Variants of a minibinder against ribosomal RNA small subunit methyltransferase I

The target is bacterial ribosomal RNA small subunit methyltransferase I.

Target sequence: MSLSGTGKLYLVATPIGNLKDITLRALEILKSADVIASEDTRRTGELLKHYGIGKRPLLSFHDHSGPGRVREIVSLLKEGRSVALVTDGGTPLVSDPGFPLVREAVREGIRVEALPGATAVIPALVASALPAERFSFIGFLPAKSNRRKKELRELEGREETLVFFESPHRLAAALREMNEIFGGREAAVCRELTKKFEEIERGNLSRLAEEWETRKPKGEFVIVIAGKGRKKVFRTPSPTPSPPKGERGGRGGKHP

Starting binder sequence: MSSTRRYPYADGVGVFVDGRLVEAVRVLSDDAEENARDRARALAAAVRLAEIFVRAGFRHVTIVQLEYVGPVTEAEFEEELRRAG

Predicted complex (target, then binder):
Amino acid sequence: MSLSGTGKLYLVATPIGNLKDITLRALEILKSADVIASEDTRRTGELLKHYGIGKRPLLSFHDHSGPGRVREIVSLLKEGRSVALVTDGGTPLVSDPGFPLVREAVREGIRVEALPGATAVIPALVASALPAERFSFIGFLPAKSNRRKKELRELEGREETLVFFESPHRLAAALREMNEIFGGREAAVCRELTKKFEEIERGNLSRLAEEWETRKPKGEFVIVIAGKGRKKVFRTPSPTPSPPKGERGGRGGKHP
Amino acid sequence: MSSTRRYPYADGVGVFVDGRLVEAVRVLSDDAEENARDRARALAAAVRLAEIFVRAGFRHVTIVQLEYVGPVTEAEFEEELRRAG
Repeated sequence: MSLSGTGKLYLVATPIGNLKDITLRALEILKSADVIASEDTRRTGELLKHYGIGKRPLLSFHDHSGPGRVREIVSLLKEGRSVALVTDGGTPLVSDPGFPLVREAVREGIRVEALPGATAVIPALVASALPAERFSFIGFLPAKSNRRKKELRELEGREETLVFFESPHRLAAALREMNEIFGGREAAVCRELTKKFEEIERGNLSRLAEEWETRKPKGEFVIVIAGKGRKKVFRTPSPTPSPPKGERGGRGGKHP
Repeated sequence: MSSTRRYPYADGVGVFVDGRLVEAVRVLSDDAEENARDRARALAAAVRLAEIFVRAGFRHVTIVQLEYVGPVTEAEFEEELRRAG
């Protein structure tokens, strides 16, 4: 197909908890995209109705859709049509069907635009006062302790800020193991029940681990841990004519 | 006037998976306030894309922010962001 250009794949997250958290741009894209792909088209249709958006072409796209559905959506994009993939904005605990589509779109040179939306990661990074010019998003660690410790050991040498999710049931064990393996790094434990932070605790990882051994955790947690701090990863070499590597972010970003 | 235009204000957020830049959200303008306002939205967009990769099981998902880079051309900024991974 010879078109003036490829279409765009838009990643639109549904709000968690508060439907007013959707952005005006997300609403605009949902109104104008040629096709809306989602895992649960019934739920998506109800969401569109809530926002006053009329019926839209919906395409089911879930883990069991297979590579044929990915190819179908990519073909639409290559023909110049826009596709909005409606994704769950929540914690990444379950397989996300969006990955095969996003990977194939990137491989085919299709522009992928992730629209802004609610996330617990950004508020946690800001509140942690840790460097955020570079960070690795780890998400949840394995549920089993021996696997969890193995992954933590693989992360020990990372110099960038590390971001984890954790459940209340495993928080104490995870913090204990993090303290054992990372040592007394600066960290933040952020509890969020409604996408608003109810509690943010900053401090040395050993103190945080000790505190949460006795407290009763509720809700979902974001844990932010400083990278290994013995290297110069964080200061502006020069804010002068040549751009410094990453250090501008450190100057303009959050607290280290 | 595209690739040779120099922007006094450039911000960007890169998502790296397995050490390769898979997406960049760039804000290039003549206006510092516009760039600063859009920076937070760029980060949020990058984090959402990164969440898809994390949910798919990738363990090497890194987000890199470049702020206050300029004056630069678009091509110079793209190379700077790619090198930041």

Every structure and every effect on binding described here comes from computation, not from experiment.

What does Glu23Trp + Glu80Arg do to the starting binder?

Result: The pair is predicted to be neutral, so the start remains the current lead. On the binder's second strand, Trp23 trades a salt bridge with target Arg111 for packing against Val112 and Glu113 and a hydrogen bond to the Val112 backbone, perhaps an even exchange. Position 80, in the second helix, has no lasting target contact either way.

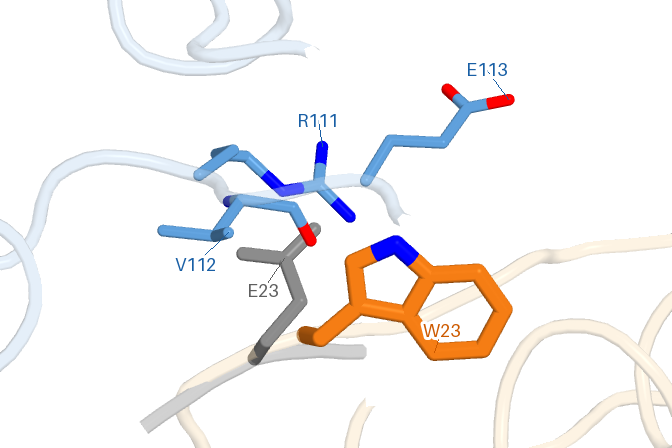
Glu23Trp beside target Arg111, Val112 and Glu113, with the old side chain gray, the new one orange and target residues blue. The close-ups each come from a single predicted structure, whose polar contacts are dashed; the text goes by what most predictions agree on, which may be fewer bonds.

How does Leu49Val, in the binder's first helix, fare?

Result: This mutant is a much poorer predicted binder. Leu49 only grazes target Leu11, Val112 and Ala114, yet with valine the binder cannot be placed reliably. Leucine's longer reach and greater preference for helices may both matter at this nonpolar patch.

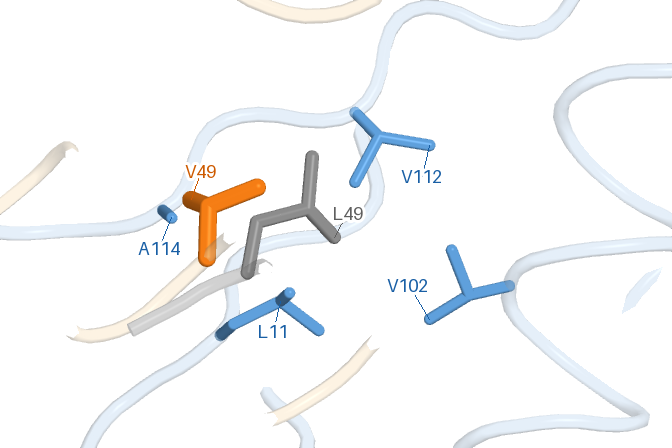
Leu49Val overlaid on the earlier pose, near target Leu11, Val102, Val112 and Ala114.

What happens with Leu49Val + Gln65Tyr?

Result: The combination is predicted to be strongly deleterious. Gln65, on the binder's third strand, hydrogen bonds to the backbones of target Ala132 and Glu133, but the mutant gives no dependable complex for comparison. Leu49Val alone could account for the decline.

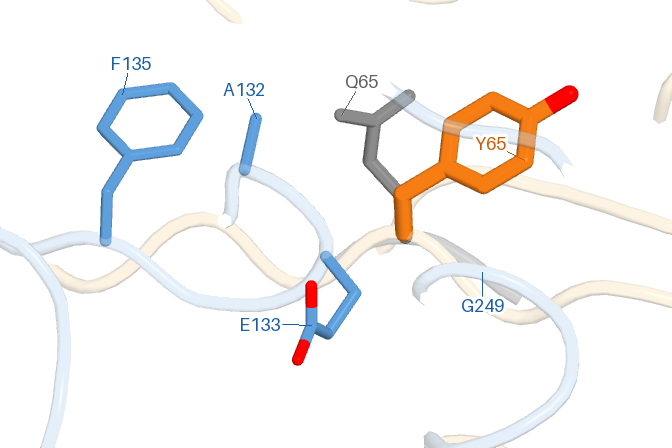
Gln65Tyr overlaid on the earlier pose, near target Ala132, Glu133 and Phe135.

What is the effect of Phe53Tyr + Val54Ser?

Result: Predicted binding is about unchanged, and neither replacement is kept. As the binder shifts, Tyr53 retains phenylalanine's contact with target Phe99 but loses Val102. Ser54 still lies against target Phe137 and adds a hydrogen bond to the Ile138 backbone, which may offset having a less hydrophobic helix face.

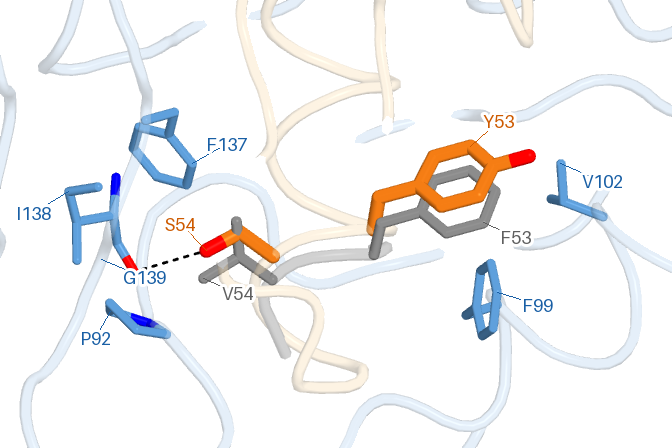
Phe53Tyr + Val54Ser with target Phe99, Val102, Phe137 and Ile138.

How does Arg59Phe, in the loop after the first helix, compare?

Result: It makes a poorer predicted binder. Arg59 forms a salt bridge with target Glu151 and hydrogen bonds to the backbones of Ile138 and Phe140. Phenylalanine can do neither and merely brushes Ile138, Glu151 and Glu154, suggesting that this acidic spot prefers a positive hydrogen bond donor.

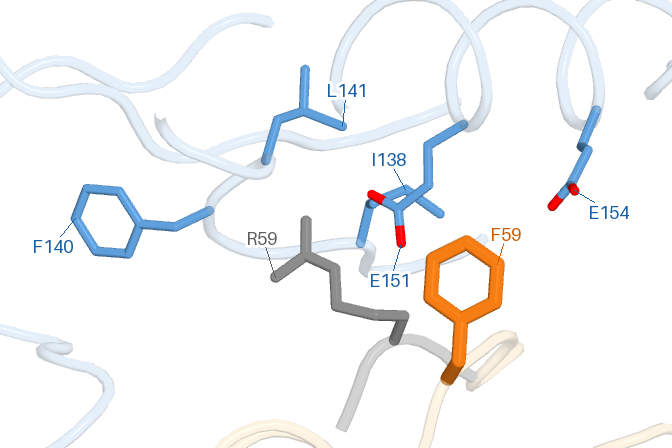
Arg59Phe with target Ile138, Phe140, Glu151 and Glu154.

What follows from Leu49Tyr + Arg59His?

Result: The mutant is a far poorer predicted binder, and its position on the target is uncertain. Tyrosine may be too bulky or polar for the patch around target Leu11, while histidine is shorter than arginine and mostly uncharged, a weak partner for target Glu151. Either replacement could be responsible.

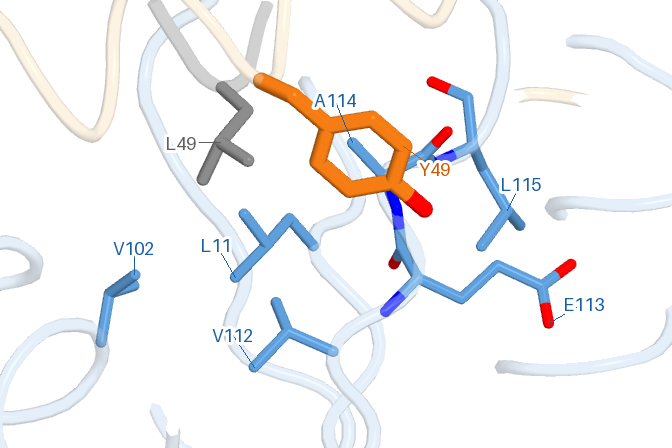
Leu49Tyr overlaid on the earlier pose, near target Leu11, Val102, Val112 and Ala114.

What does Ala44Glu + Arg48Ile do in the first helix?

Result: The pair is predicted to be beneficial, and this mutant becomes the current lead. Glu44 rests on target Pro116, as alanine did. Where Arg48 touched target Ala13, Ile48 meets Pro116 and Gly117, and the shifted binder brings its Val47 against target Phe135. A compact hydrophobic residue may suit this target loop, though neither replacement is tested alone.

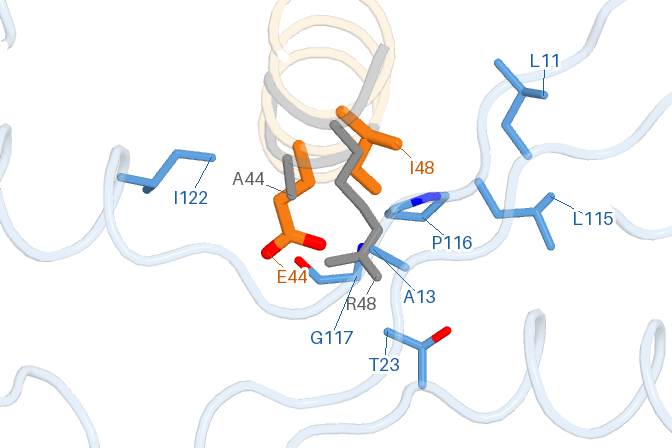
Ala44Glu + Arg48Ile with target Ala13, Pro116 and Gly117.

How does Leu43Gln compare with the current lead?

Result: It is a poorer predicted binder. From the first helix, Leu43 contacts target Ile122 and Phe135, whereas glutamine keeps only Ile122. The binder moves, and its Gln65 loses the hydrogen bond to target Ala132. A polar amide probably matches this hydrophobic surface less well.

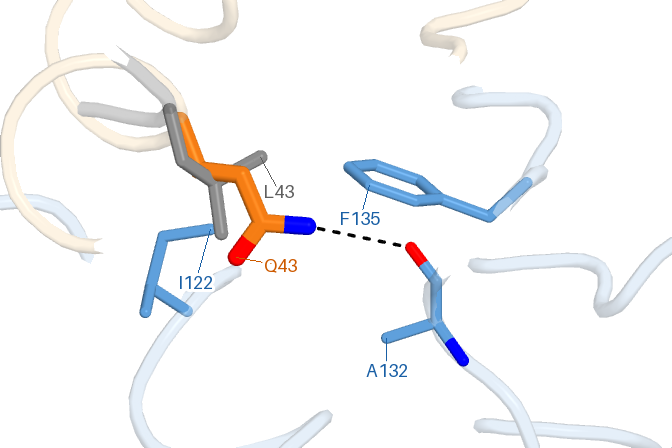
Leu43Gln with target Ile122, Ala132 and Phe135.

What comes of Ala45Ile + Ala50Val?

Result: These replacements are predicted to be highly deleterious, and no trustworthy arrangement emerges. Binder Ala45 sits against target Leu115 and Pro116, and Ala50 lightly touches target Phe137. Larger, branched side chains may crowd the interface or disturb the helix at one or both sites.

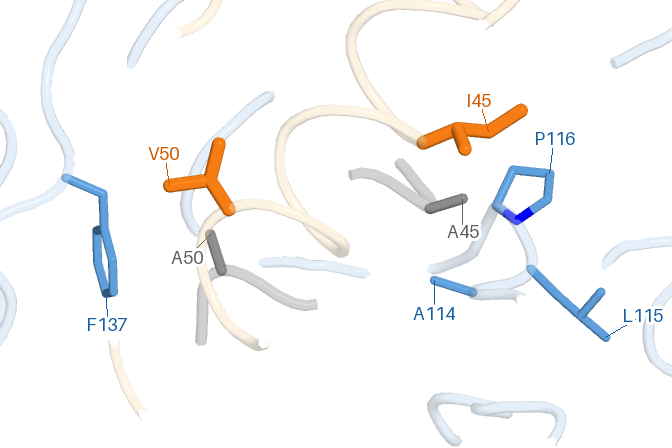
Ala45Ile + Ala50Val with target Leu115, Pro116 and Phe137.

How does Arg41Val + Gln65Tyr fare?

Result: A much poorer predicted binder results. Helix position 41 keeps its contact with target Pro116. Tyr65 preserves the backbone pairing and packing with target Glu133 but lacks glutamine's hydrogen bond to Ala132. That loss may contribute, although the contacts do not readily explain so large a drop.

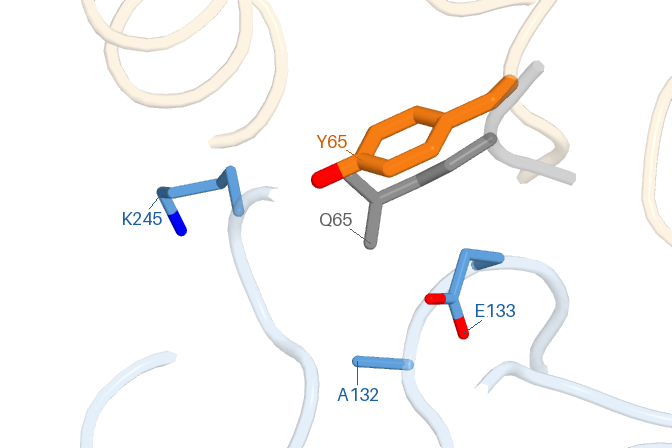
Gln65Tyr with target Ala132, Glu133 and Lys245.

What is the effect of Val54Ile + Val61Leu?

Result: The pair is predicted to be deleterious. Ile54 stays against target Phe137, and Leu61, on the third strand, adds packing on that ring while keeping its backbone hydrogen bond. However, the binder shifts and its Val47 loses target Phe135. Extra bulk around Phe137 may displace neighboring contacts.

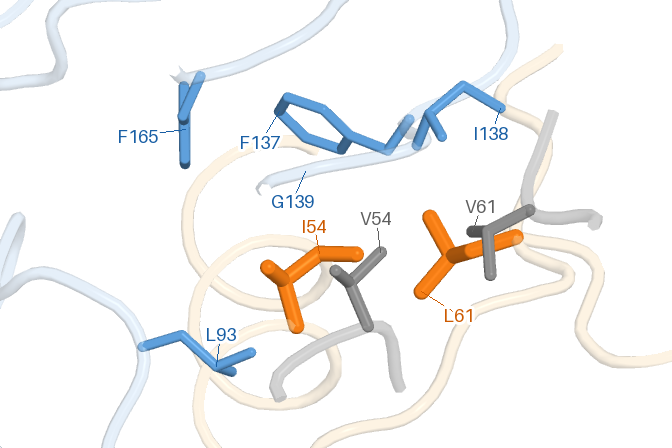
Val54Ile + Val61Leu with target Phe137, Ile138 and Phe165.

What happens with Ala50Phe?

Result: This mutant is a far poorer predicted binder, with no reliable placement on the target. Alanine's methyl group just reaches target Phe137, and a whole ring probably cannot fit there. The outcome of the earlier pair containing Ala50Val is also consistent with limited space.

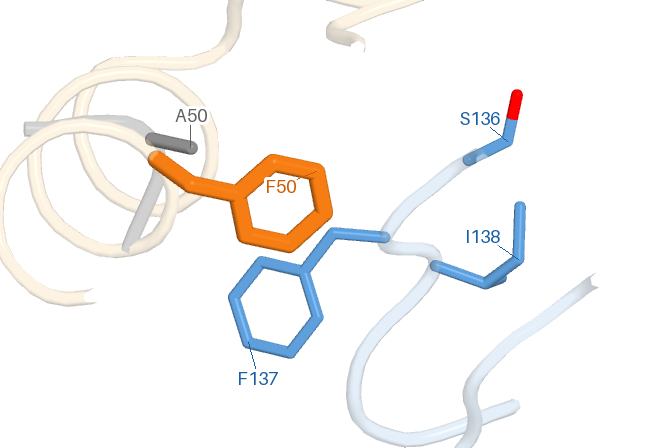
Ala50Phe overlaid on the earlier pose, near target Ser136, Phe137 and Ile138.

What does Ile63Phe + Gln65Lys do on the third strand?

Result: The change is predicted to be strongly deleterious. In the current lead, Ile63 pairs backbones with target Phe135 and lies against it, while Gln65 bonds to target Ala132 and Glu133. The mutant's complex is too uncertain to read, but either new side chain could upset this strand pairing.

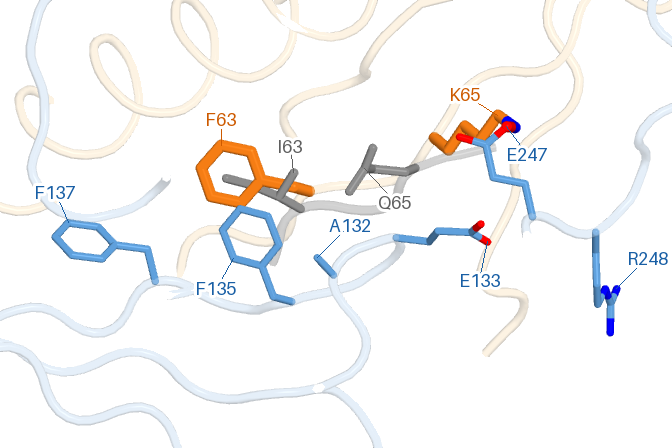
Ile63Phe + Gln65Lys with target Ala132, Glu133, Phe135 and Phe137.

How does Val64Ser + Val72Arg compare?

Result: It yields a poorer predicted binder. Third-strand Val64 leans on target Arg134, whereas the smaller serine only skims Glu133 and Arg134. Binder loop position 72 has no persistent target contact before or after. Lost packing is a plausible cause, though an indirect effect of Arg72 remains possible.

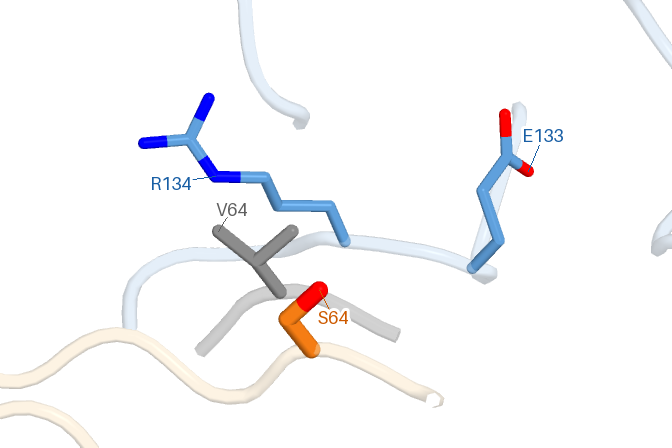
Val64Ser with target Glu133 and Arg134.

What follows from Val25Tyr + Arg55Ala?

Result: The mutant is a better predicted binder and takes over as the current lead. On the second strand, Val25 made no stable target contact, but Tyr25 reaches target Glu113 and hydrogen bonds to the Ala114 backbone. In the helix, Arg55 lay against target Leu93, while alanine hardly meets Val94. The binder shifts, and the gain could reflect tyrosine's reach, removal of a long charged side chain, or both.

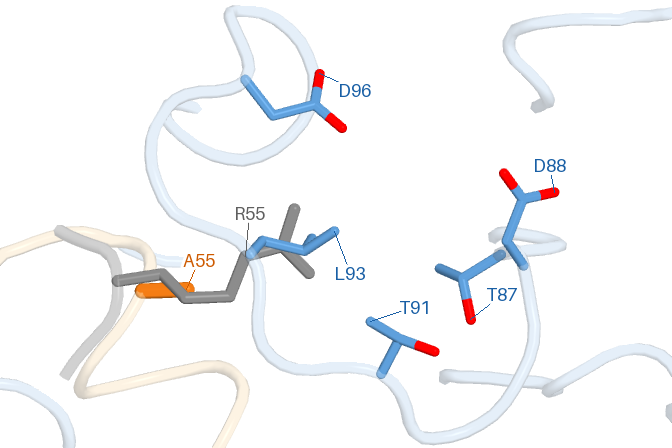
Arg55Ala with target Asp88, Leu93 and Asp96.

What comes of Ala55Leu + Ala56Ser?

Result: The pair is predicted to be neutral and is not carried forward. Leu55 gains packing against target Val94 and Phe99. Ser56 contacts target Arg103 but gives up alanine's backbone hydrogen bond to it, along with the Phe99 contact. These gains and losses may cancel.

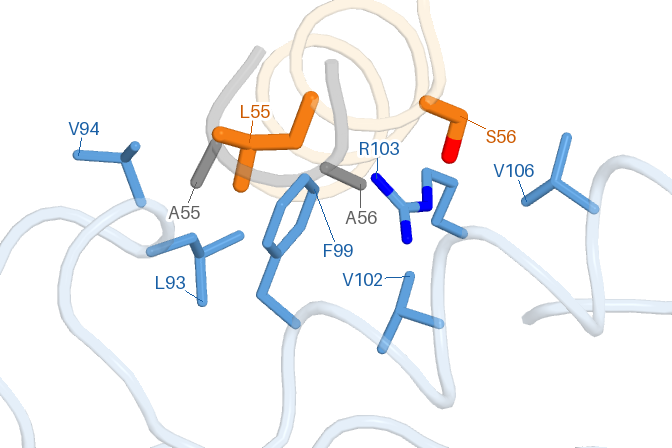
Ala55Leu + Ala56Ser with target Val94, Phe99 and Arg103.

How does Phe53Leu fare?

Result: The replacement is predicted to be beneficial and is kept. Leucine touches target Val102 and Val106 more lightly than phenylalanine did, but the binder resettles. Its Val22 gains packing on target Val106 and a backbone hydrogen bond to Arg111, and its Glu23 meets target Val112. The smaller helix residue may let the second strand draw closer, which tyrosine would be unlikely to allow.

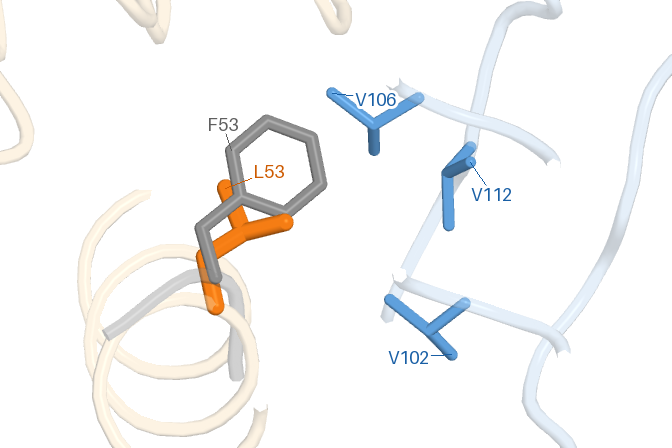
Phe53Leu with target Val102, Val106 and Val112.

The best design overall carries Val25Tyr + Ala44Glu + Arg48Ile + Phe53Leu + Arg55Ala and is a far better predicted binder than the start.

Final binder sequence: MSSTRRYPYADGVGVFVDGRLVEAYRVLSDDAEENARDRARALEAAVILAEILVAAGFRHVTIVQLEYVGPVTEAEFEEELRRAG

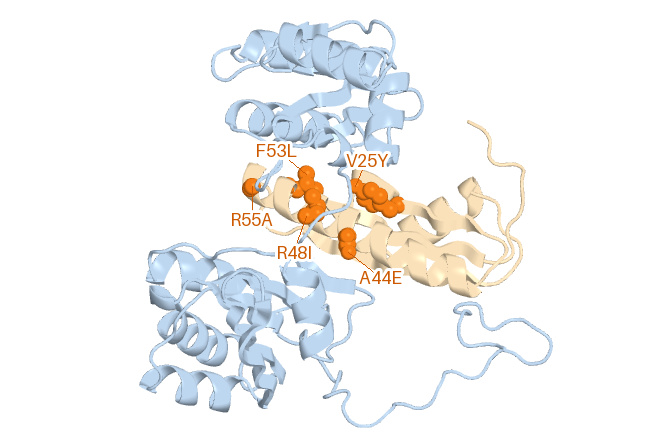
The whole final complex, with the target pale blue, the binder pale orange and side chains that differ from the start as orange spheres.

Against this target, the predictions favor a largely hydrophobic helix face, supported by two strands that pair with the target backbone at Val112 and from Glu133 to Phe137. On the binder's helix, they favor aliphatic side chains at Leu43, Val47, Leu49 and Leu53, small ones at Ala45 and Ala50, and Glu44 together with Ile48 against target Pro116. Tyr25 on the second strand is favored in combination with Ala55.

The favored polar contacts include binder Arg59 with target Glu151 and Glu154, and binder Gln65 with the target Ala132 backbone, next to compact nonpolar residues at binder positions 61, 63 and 64. The predictions argue against a polar residue at 43, valine at 49, a ring at 50 and loss of the positive charge at 59. Less certainly, because the replacements came in pairs, they also disfavor added bulk around target Phe137 and changes to binder positions 63 to 65.